# Antibody Fv edits against an Smr/MutS family protein

The target is an Smr/MutS family protein from Myxococcia, possibly a single domain of it.

Target sequence: MPPPAGGRAFVSPSKAAEPLLLEREANGLVLGKRPKAHRSILDALEDPRLEVDAKCDLHGHTAREAEREVLRFVRECQSRGKRWVLIIVGKGKHSAGGKPTLQSSVADALAKRAPARYVLAFRTAPRHLGGAGALVARLVDRL

Starting Fv, with each chain numbered sequentially: VH: DVQLKQSGPGLVQPSQSLSITCTVSGFSLTNYNVHWVRQSPGKGLEWLGVIEHNGKTYYNAAFISRLTISKDNSKSQVFFKMNSLQANDTGIYYCGRESLRGSIDYWGQGTSVTVSS VL: DIQMTQTTSSLSASLGDRVTISCRASQDVRNRLNWYQQKPDGTVKLLIYYASNLYSGVPSRFSGSGSGTDYSLTISNLEQEDIATYFCQQDKRRPLTFGGGTKLEIK

Predicted starting complex, target first:
């Protein structure tokens, strides 16, 4: 039996949020979404005319540096009312030593770690926004 | 690997109940919605209902009076029960996982159900 | 409820052919349109999601197109394994609804 339904828990940016569900396709594409977020957010993420409000370039960062920077970025963007943000991670074709790519590490952070507090959904960017070298995210609305 | 495995074939007498268990692997029922769909000669593919990750259920209005979907998250099982079966309920019953994109990306193998008239 | 119509119930074509299967929705489904393949043994697989996105592992000879109320599945270079029934389905709104299916046979 699942636990009784409580009220919906919308976590403010200052509180812990439930992890996003994360799907990975064999071709490396990723998709993350809060369980409670309406799937129409995904329609917007699929739109070939989608424009972003801010960009963060993590190319060349270590996974640890990228996690700190993406947290700062999404927190600041969310506090300013930005809705759509682009996170540039690079293609990452060379994962020496079996280490995860930067995209994979940043996707894990957005879905499962501190940045998740500020994110409703994200995906591998559409082609016009950089494709596999970037992630596009929809942030939690400013209160 | 994601799989959905369905219990038992069914030869069902009229007015009896149909029960199917969908046992899932490769994903958690606390993270994914599971749909039930049937295929019949008269009506093709018909959506019957869904149990969502949080346990909430929604049913096709045509079946709501006689259909119950439930689950046991710890056993990775989704349960389908439909009462008062009639001949036109004959068909193949499927469970399926809803992807995050909203499509049904993995289907069970189907359970063939015959209601003798 | 959104009705999904596949006017062609059966289609016969030769190996190597290009075929197009049409699907019409009774109202705009905003590309929330999926295509499924059902093999003769009853196995069902997702081919295309969100009108035109190829699902992982599906051969590139499959493609989807369309918008609004009119959608199509195209199979290029038909192979023997493509013998199946093809269904469109909308997921814009519950109840989820399916087209009547198009059975593809290879002559």
């Amino acid at each position: 039996m699942p636990p009784p339904a409580g009220g919906r828990a919308f976590v403010s940016p200052s509180k812990a949020a439930e992890p996003l569900l994360l799907e990975r396709e064999a071709n490396g594409l990723v998709l993350g979404k809060r369980p409670k977020a309406h799937r129409s957010i995904l329609d917007a993420l699929e739109d070939p005319r989608l424009e972003v409000d801010a960009k963060c370039d993590l190319h060349g960062h270590t996974a640890r540096e990228a996690e700190r920077e993406v947290l700062r970025f999404v927190r600041e963007c969310q506090s300013r009312g930005k809705r759509w943000v682009l996170i540039i991670v690079g293609k990452g074709k060379h994962s020496a030593g079996g280490k995860p790519t930067l995209q994979s590490s940043v996707a894990d952070a957005l879905a499962k770690r501190a940045p998740a507090r500020y994110v409703l959904a994200f995906r591998t960017a559409p082609r016009h926004l950089g494709g596999a070298g970037a992630l596009v995210a929809r942030l939690v609305d400013r209160l | 690997d994601v799989q959905l495995k369905q219990s038992g074939p069914g030869l069902v007498q009229p007015s009896q109940s149909l029960s199917i268990t969908c046992t899932v692997s490769g994903f958690s029922l606390t993270n994914y919605n599971v749909h039930w769909v049937r295929q019949s000669p008269g009506k093709g593919l018909e959506w019957l209902g869904v149990i969502e990750h949080n346990g909430k259920t929604y049913y096709n209005a045509a079946f709501i009076s006689r259909l119950t979907i439930s689950k046991d998250n710890s056993k990775s099982q989704v349960f389908f029960k439909m009462n008062s079966l009639q001949a036109n309920d004959t068909g193949i019953y499927y469970c399926g996982r809803e992807s995050l994109r909203g499509s049904i990306d993995y289907w069970g193998q189907g359970t063939s159900v015959t209601v003798s008239s | 409820d959104i009705q999904m119509t596949q006017t062609t119930s059966s289609l016969s074509a030769s190996l190597g052919d290009r075929v197009t299967i049409s699907c019409r929705a009774s109202q705009d489904v905003r590309n929330r349109l999926n295509w499924y393949q059902q093999k003769p043994d009853g196995t069902v697989k997702l081919l295309i999601y969100y009108a035109s996105n190829l699902y992982s592992g599906v051969p590139s000879r499959f493609s989807g197109s369309g918008s609004g109320t009119d959608y199509s599945l195209t199979i290029s270079n038909l192979e023997q394994e493509d013998i199946a029934t093809y269904f469109c389905q909308q997921d814009k709104r519950r109840p989820l609804t399916f087209g009547g299916g198009t059975k593809l046979e290879i002559k």

Every structure here, and every gain, loss or lack of change in binding, is a computed estimate rather than a measurement.

## The loops facing the target's strand and helix

What happens when heavy-chain N31W, in CDR-H1, is paired with light-chain R32Y, in CDR-L1?

Prediction: The variant ranks lower than the starting design. Heavy-chain N31 rests against target L21, while light-chain R32 forms a salt bridge with target D43 near the like-charged R39. Tryptophan adds bulk and tyrosine removes a charge, but the variant has no reliable pose to show which matters.

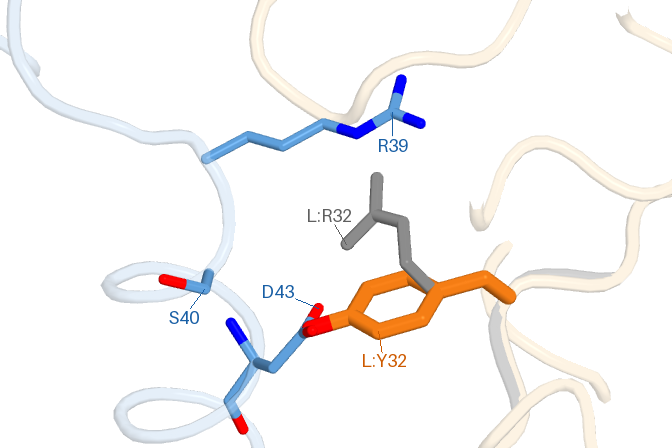
Light-chain R32Y, laid onto the earlier pose near target R39, S40 and D43, with the old side chain gray, the new one orange and the target's residues blue. Here and below, any dashes link polar atoms that lie close in one sampled model; a bond that most other predictions lack is treated as absent in the text.

How does heavy-chain R101I, in CDR-H3, fare alongside light-chain R32N?

Prediction: The pair is predicted to impair binding severely. Heavy-chain R101 bridges to E23 and E25 on a target strand and lies against target L31. Neither replacement can form a salt bridge, so losing both arginines may leave acidic patches without partners, though the new pose is uncertain.

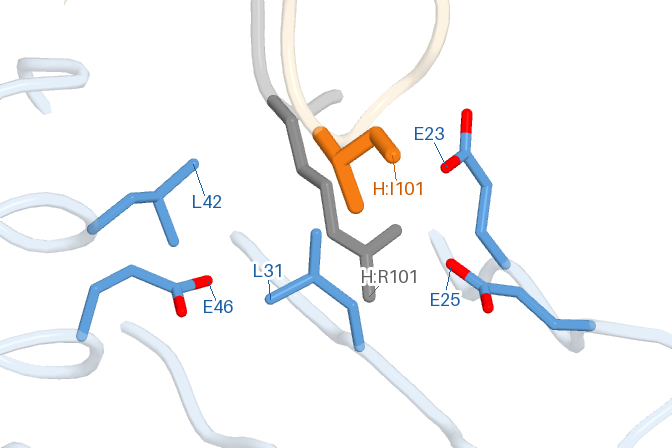
Heavy-chain R101I, laid onto the earlier pose, with target E23, E25, L31, L42 and E46.

What does light-chain R32K do alone?

Prediction: Predicted affinity is lower. Lysine keeps the positive charge, yet the complex cannot be placed with confidence. Arginine's reach and flat, hydrogen-bonding tip may suit target D43 in a way that charge alone does not.

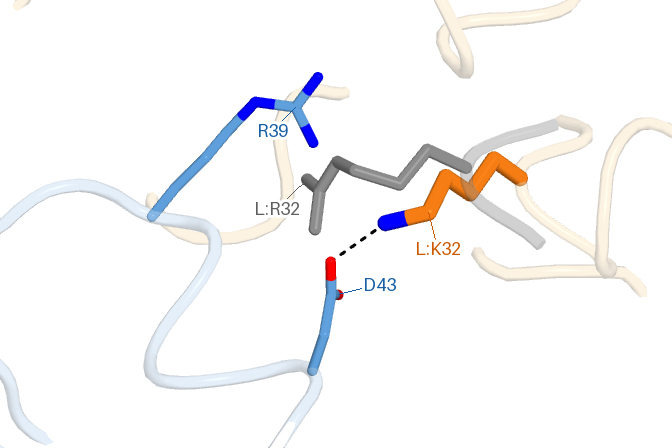
Light-chain R32K with target R39 and D43.

What about heavy-chain L100K, in CDR-H3, with light-chain K92T, in CDR-L3?

Prediction: This variant is predicted to bind much more weakly. Heavy-chain L100 nestles among target L21, E23 and L31 and hydrogen-bonds to E23 through its backbone; light-chain K92 offers its backbone to target R39. A charge between two leucines is plausibly costly, but no dependable pose emerges and the edits are not separated here.

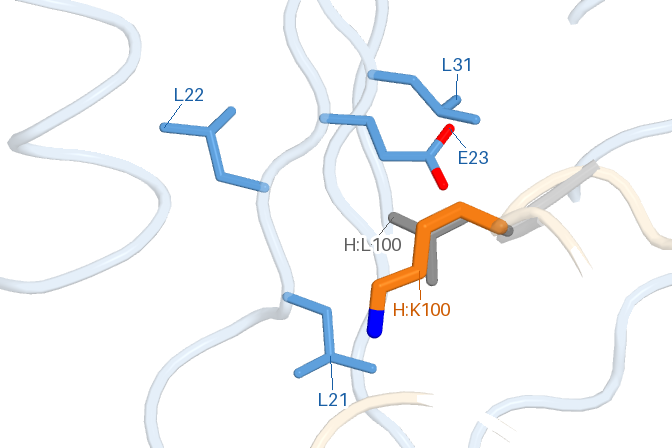
Heavy-chain L100K, laid onto the earlier pose, with target L21, L22, E23 and L31.

Does light-chain D91S, in CDR-L3, make a difference?

Prediction: The ranking is essentially unchanged, and the incumbent, the best design so far, stays. The aspartate touches target R39 and bonds to it through its backbone, whereas serine makes no lasting contact. Light-chain R32 also ceases to crowd R39, which may offset the loss.

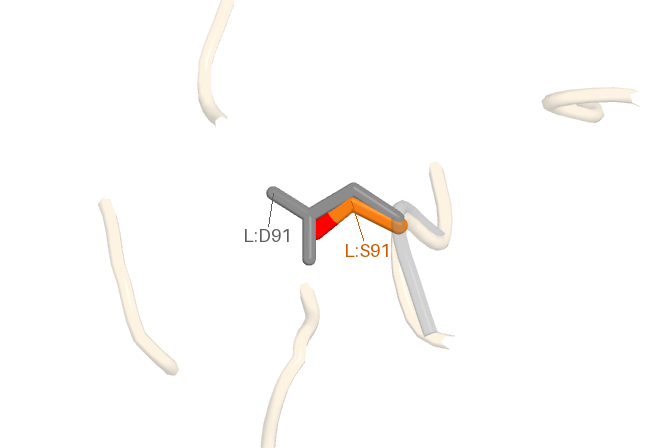
Light-chain D91S, with the old binder laid onto the new pose and no target residue close enough to draw.

What follows from heavy-chain Y32G, in CDR-H1, together with heavy-chain R101E?

Prediction: The edits are predicted to destabilize the complex greatly. Heavy-chain Y32 only grazes target L22 and E23, and glycine removes its side chain. Glutamate at 101 puts a negative charge where arginine paired with target E23 and E25. Repulsion is a likely contributor, though there is no trustworthy pose to confirm it.

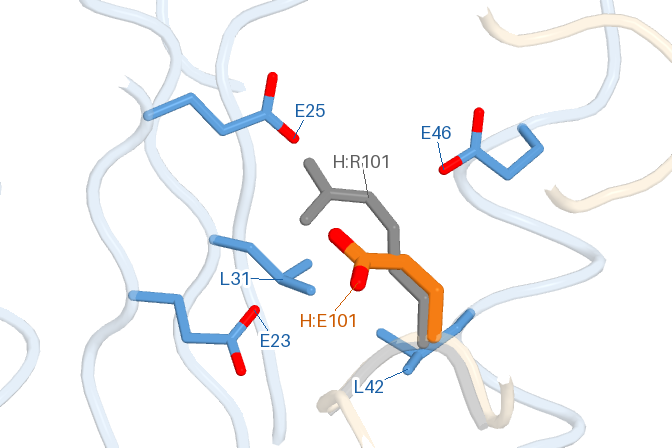
Heavy-chain R101E, laid onto the earlier pose, with target E23, E25, L31, L42 and E46.

## Around the target's E23 and D43

And heavy-chain Y32F by itself?

Prediction: It is predicted to improve binding and becomes the incumbent. Where tyrosine made only glancing contact, phenylalanine settles against target E23. Without the hydroxyl, a nonpolar side chain may fit better along the glutamate's hydrocarbon stem.

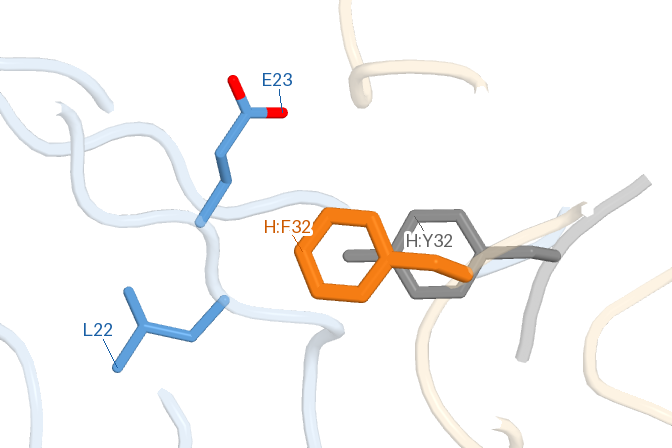
Heavy-chain Y32F with target L22 and E23.

How does light-chain Y50R, in CDR-L2, compare with this incumbent?

Prediction: The variant ranks higher and is carried forward. Tyrosine lies against target D43; arginine keeps that contact and adds salt bridges to D43 and E46 on the helix. Heavy-chain R97 gains a bridge to target E23, and light-chain Y49 replaces light-chain N53 in hydrogen-bonding to E46. The benefit may come from these surrounding adjustments as well as the new charge.

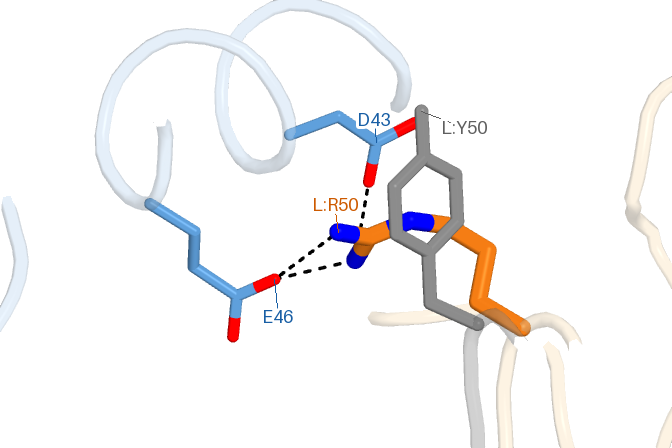
Light-chain Y50R with target D43 and E46.

What comes of combining heavy-chain F32L with light-chain D91N?

Prediction: Predicted affinity is higher, and both edits join the incumbent. Leucine maintains the contact with target E23. Asparagine keeps the backbone hydrogen bond to target R39 but gives up a salt bridge that the aspartate has by now acquired. Heavy-chain N31 gains packing against target L22, while light-chain R32 loses its packing against R39. These contacts do not clearly explain the gain, and neither edit can claim it alone.

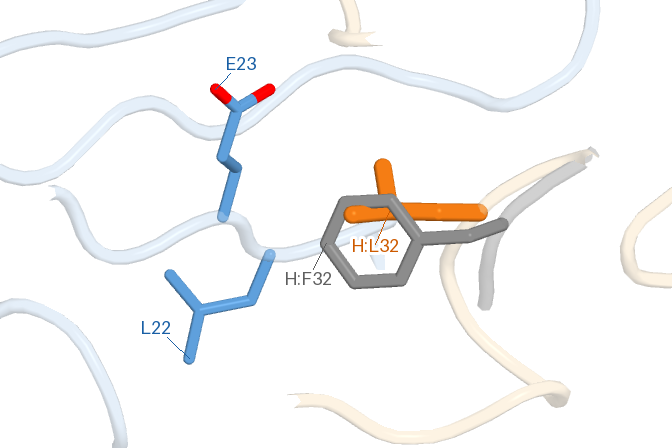
Heavy-chain F32L with target L22 and E23.

## The light-chain side of the interface

What does light-chain K92T do without a partner edit?

Prediction: Binding is predicted to stay about the same, so K92 remains. Both lysine and threonine merely brush target R39. This tolerance points toward heavy-chain L100K as the problem in the earlier pair, although the background has since changed.

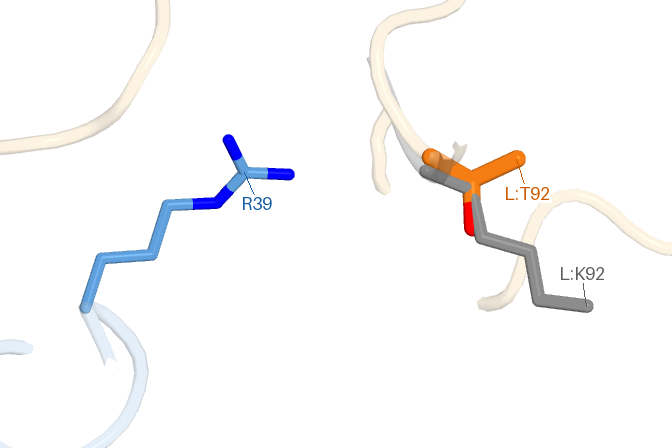
Light-chain K92T with target R39.

How does light-chain N91H fare?

Prediction: It ranks level with the incumbent and is not kept. Histidine loses the backbone hydrogen bond and scarcely reaches target R39. Meanwhile heavy-chain E98 forms a salt bridge with R39, and light-chain R32 no longer crowds it, so the changes may cancel.

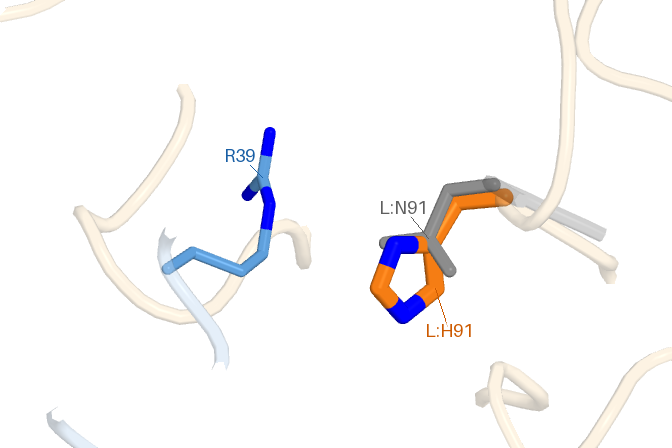
Light-chain N91H with target R39.

Does light-chain N53F, in CDR-L2, alter the outcome?

Prediction: Predicted affinity hardly moves, and the incumbent stands. Asparagine sits at the fringe of target E46, and so does phenylalanine. The added hydrophobic surface apparently finds little to cover.

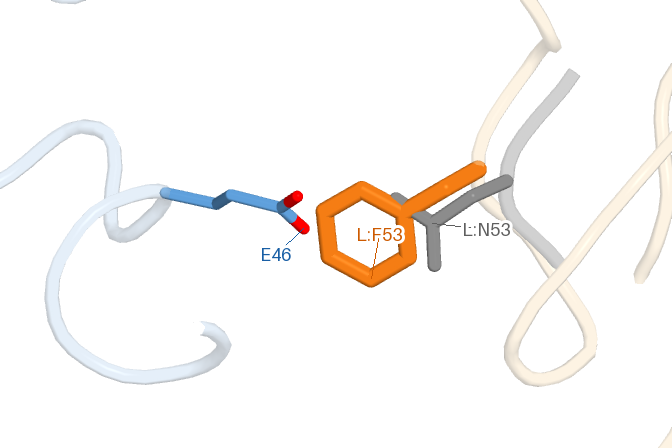
Light-chain N53F with target E46.

What about the framework edit light-chain Y49H?

Prediction: The variant ranks far lower. Tyrosine has only slight contact with target E46 in the incumbent, while histidine hydrogen-bonds to target E25 in a shifted pose. Heavy-chain N31 leaves target L22, losing a hydrogen bond, for P35, and heavy-chain L32 moves from target E23 to L21. Tyrosine may therefore help orient the whole Fv, a role for which one new bond is poor compensation.

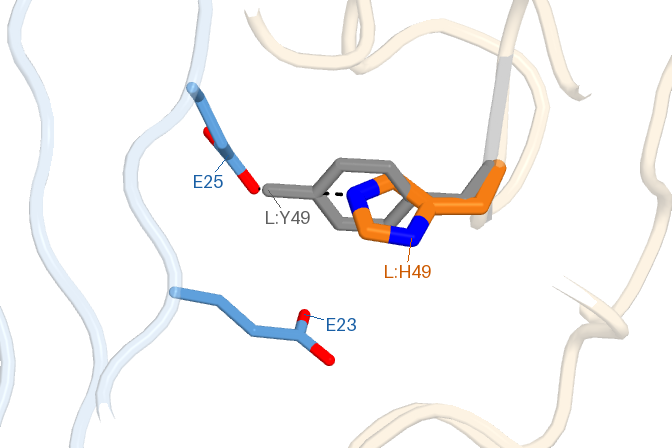
Light-chain Y49H, with the old binder laid onto the new pose, near target E23 and E25.

## Charged contacts across both chains

What happens with heavy-chain R97I, in CDR-H3, plus light-chain R50I?

Prediction: The combination is predicted to impair binding heavily. The heavy-chain arginine pairs with target E23, and the light-chain one with target D43 and E46. Isoleucine can replace none of these bridges, and its branched shape may also fit poorly. With the pose unresolved, the cause stays uncertain.

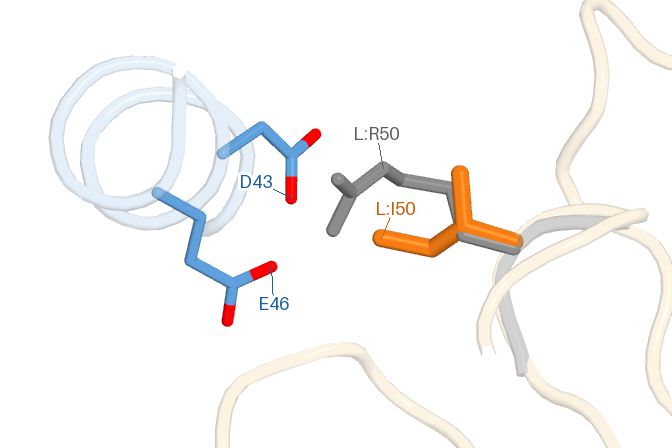
Light-chain R50I, laid onto the earlier pose, with target D43 and E46.

How do heavy-chain N31E and heavy-chain G102E, in CDR-H3, perform together?

Prediction: They are predicted to stabilize the complex, and the variant becomes the incumbent. E31 preserves asparagine's packing on target L22 and its hydrogen bond to that residue's backbone, adding a salt bridge to target K112. Where glycine hardly met target R39, E102 bridges to it and lies against both R39 and L42.

Light-chain R32 and K92 also regain contacts with target R39, and light-chain R50 shifts its packing from target D43 to L42. Heavy-chain L100 loses touch with target G32, and light-chain S56 with target N27. Pairing acids with the target's basic residues plausibly outweighs these losses, though each edit's share is unknown.

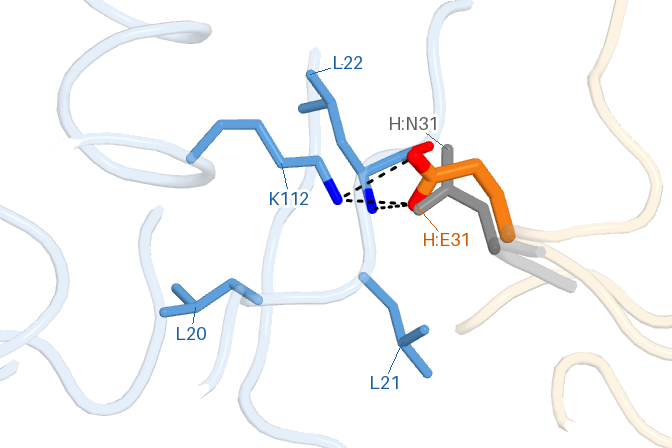
Heavy-chain N31E with target L20, L21, L22 and K112.

What is the effect of light-chain R50L?

Prediction: The variant is predicted to bind about as tightly as the incumbent, which is retained. Leucine keeps the packing against target L42 but loses the bridges to D43 and E46. Light-chain R32 trades packing on target R39 for a hydrogen bond to its backbone. Position 50's charge thus seems dispensable in this background, perhaps because nonpolar contact suffices and other residues still serve both acids.

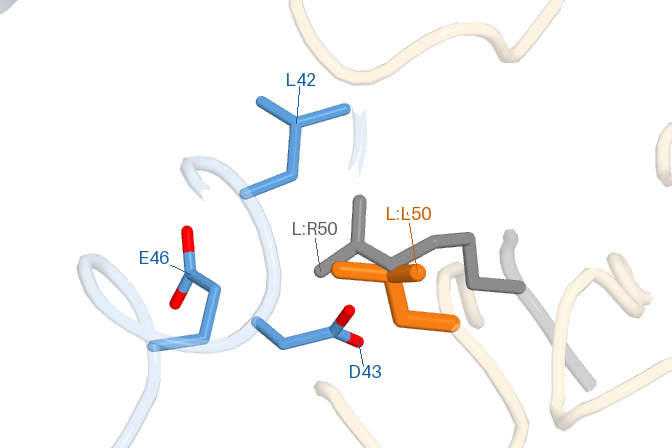
Light-chain R50L with target L42, D43 and E46.

## The whole interface

The best design overall carries heavy-chain N31E, Y32L and G102E with light-chain Y50R and D91N. It ranks far higher than the start, and its modelled interface is confident.

Final sequence: VH: DVQLKQSGPGLVQPSQSLSITCTVSGFSLTELNVHWVRQSPGKGLEWLGVIEHNGKTYYNAAFISRLTISKDNSKSQVFFKMNSLQANDTGIYYCGRESLRESIDYWGQGTSVTVSS VL: DIQMTQTTSSLSASLGDRVTISCRASQDVRNRLNWYQQKPDGTVKLLIYRASNLYSGVPSRFSGSGSGTDYSLTISNLEQEDIATYFCQQNKRRPLTFGGGTKLEIK

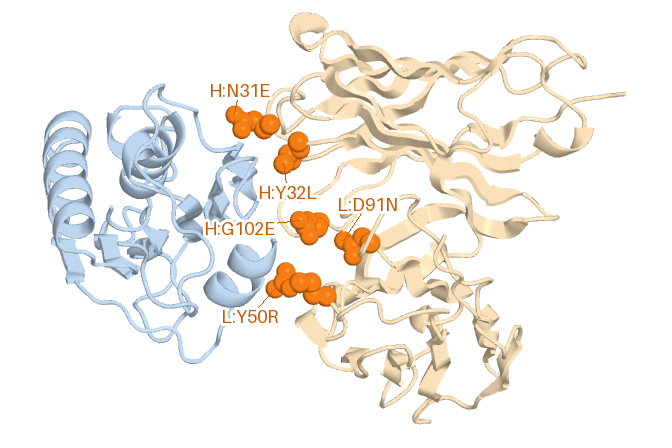
The final complex, with the target pale blue, the binder pale orange and side chains that differ from the start as orange spheres.

Along the target's L21–E25 strand and neighbouring L31, the predictions favor nonpolar side chains at heavy-chain 32 and 100, with heavy-chain R97 and R101 meeting the acids. On the helix, they favor light-chain R32 opposite target D43, and either arginine or leucine at light-chain 50 beside target L42. Glutamates at heavy-chain 31 and 102 are favored as a pair, complementing target K112 and R39.

Light-chain 53, 91 and 92 tolerate the replacements tried. The predictions argue against lysine at light-chain 32 and histidine in place of light-chain Y49. On the less direct evidence of paired edits, they also discourage a charge at heavy-chain 100 and the removal or reversal of the CDR-H3 arginines' positive charge.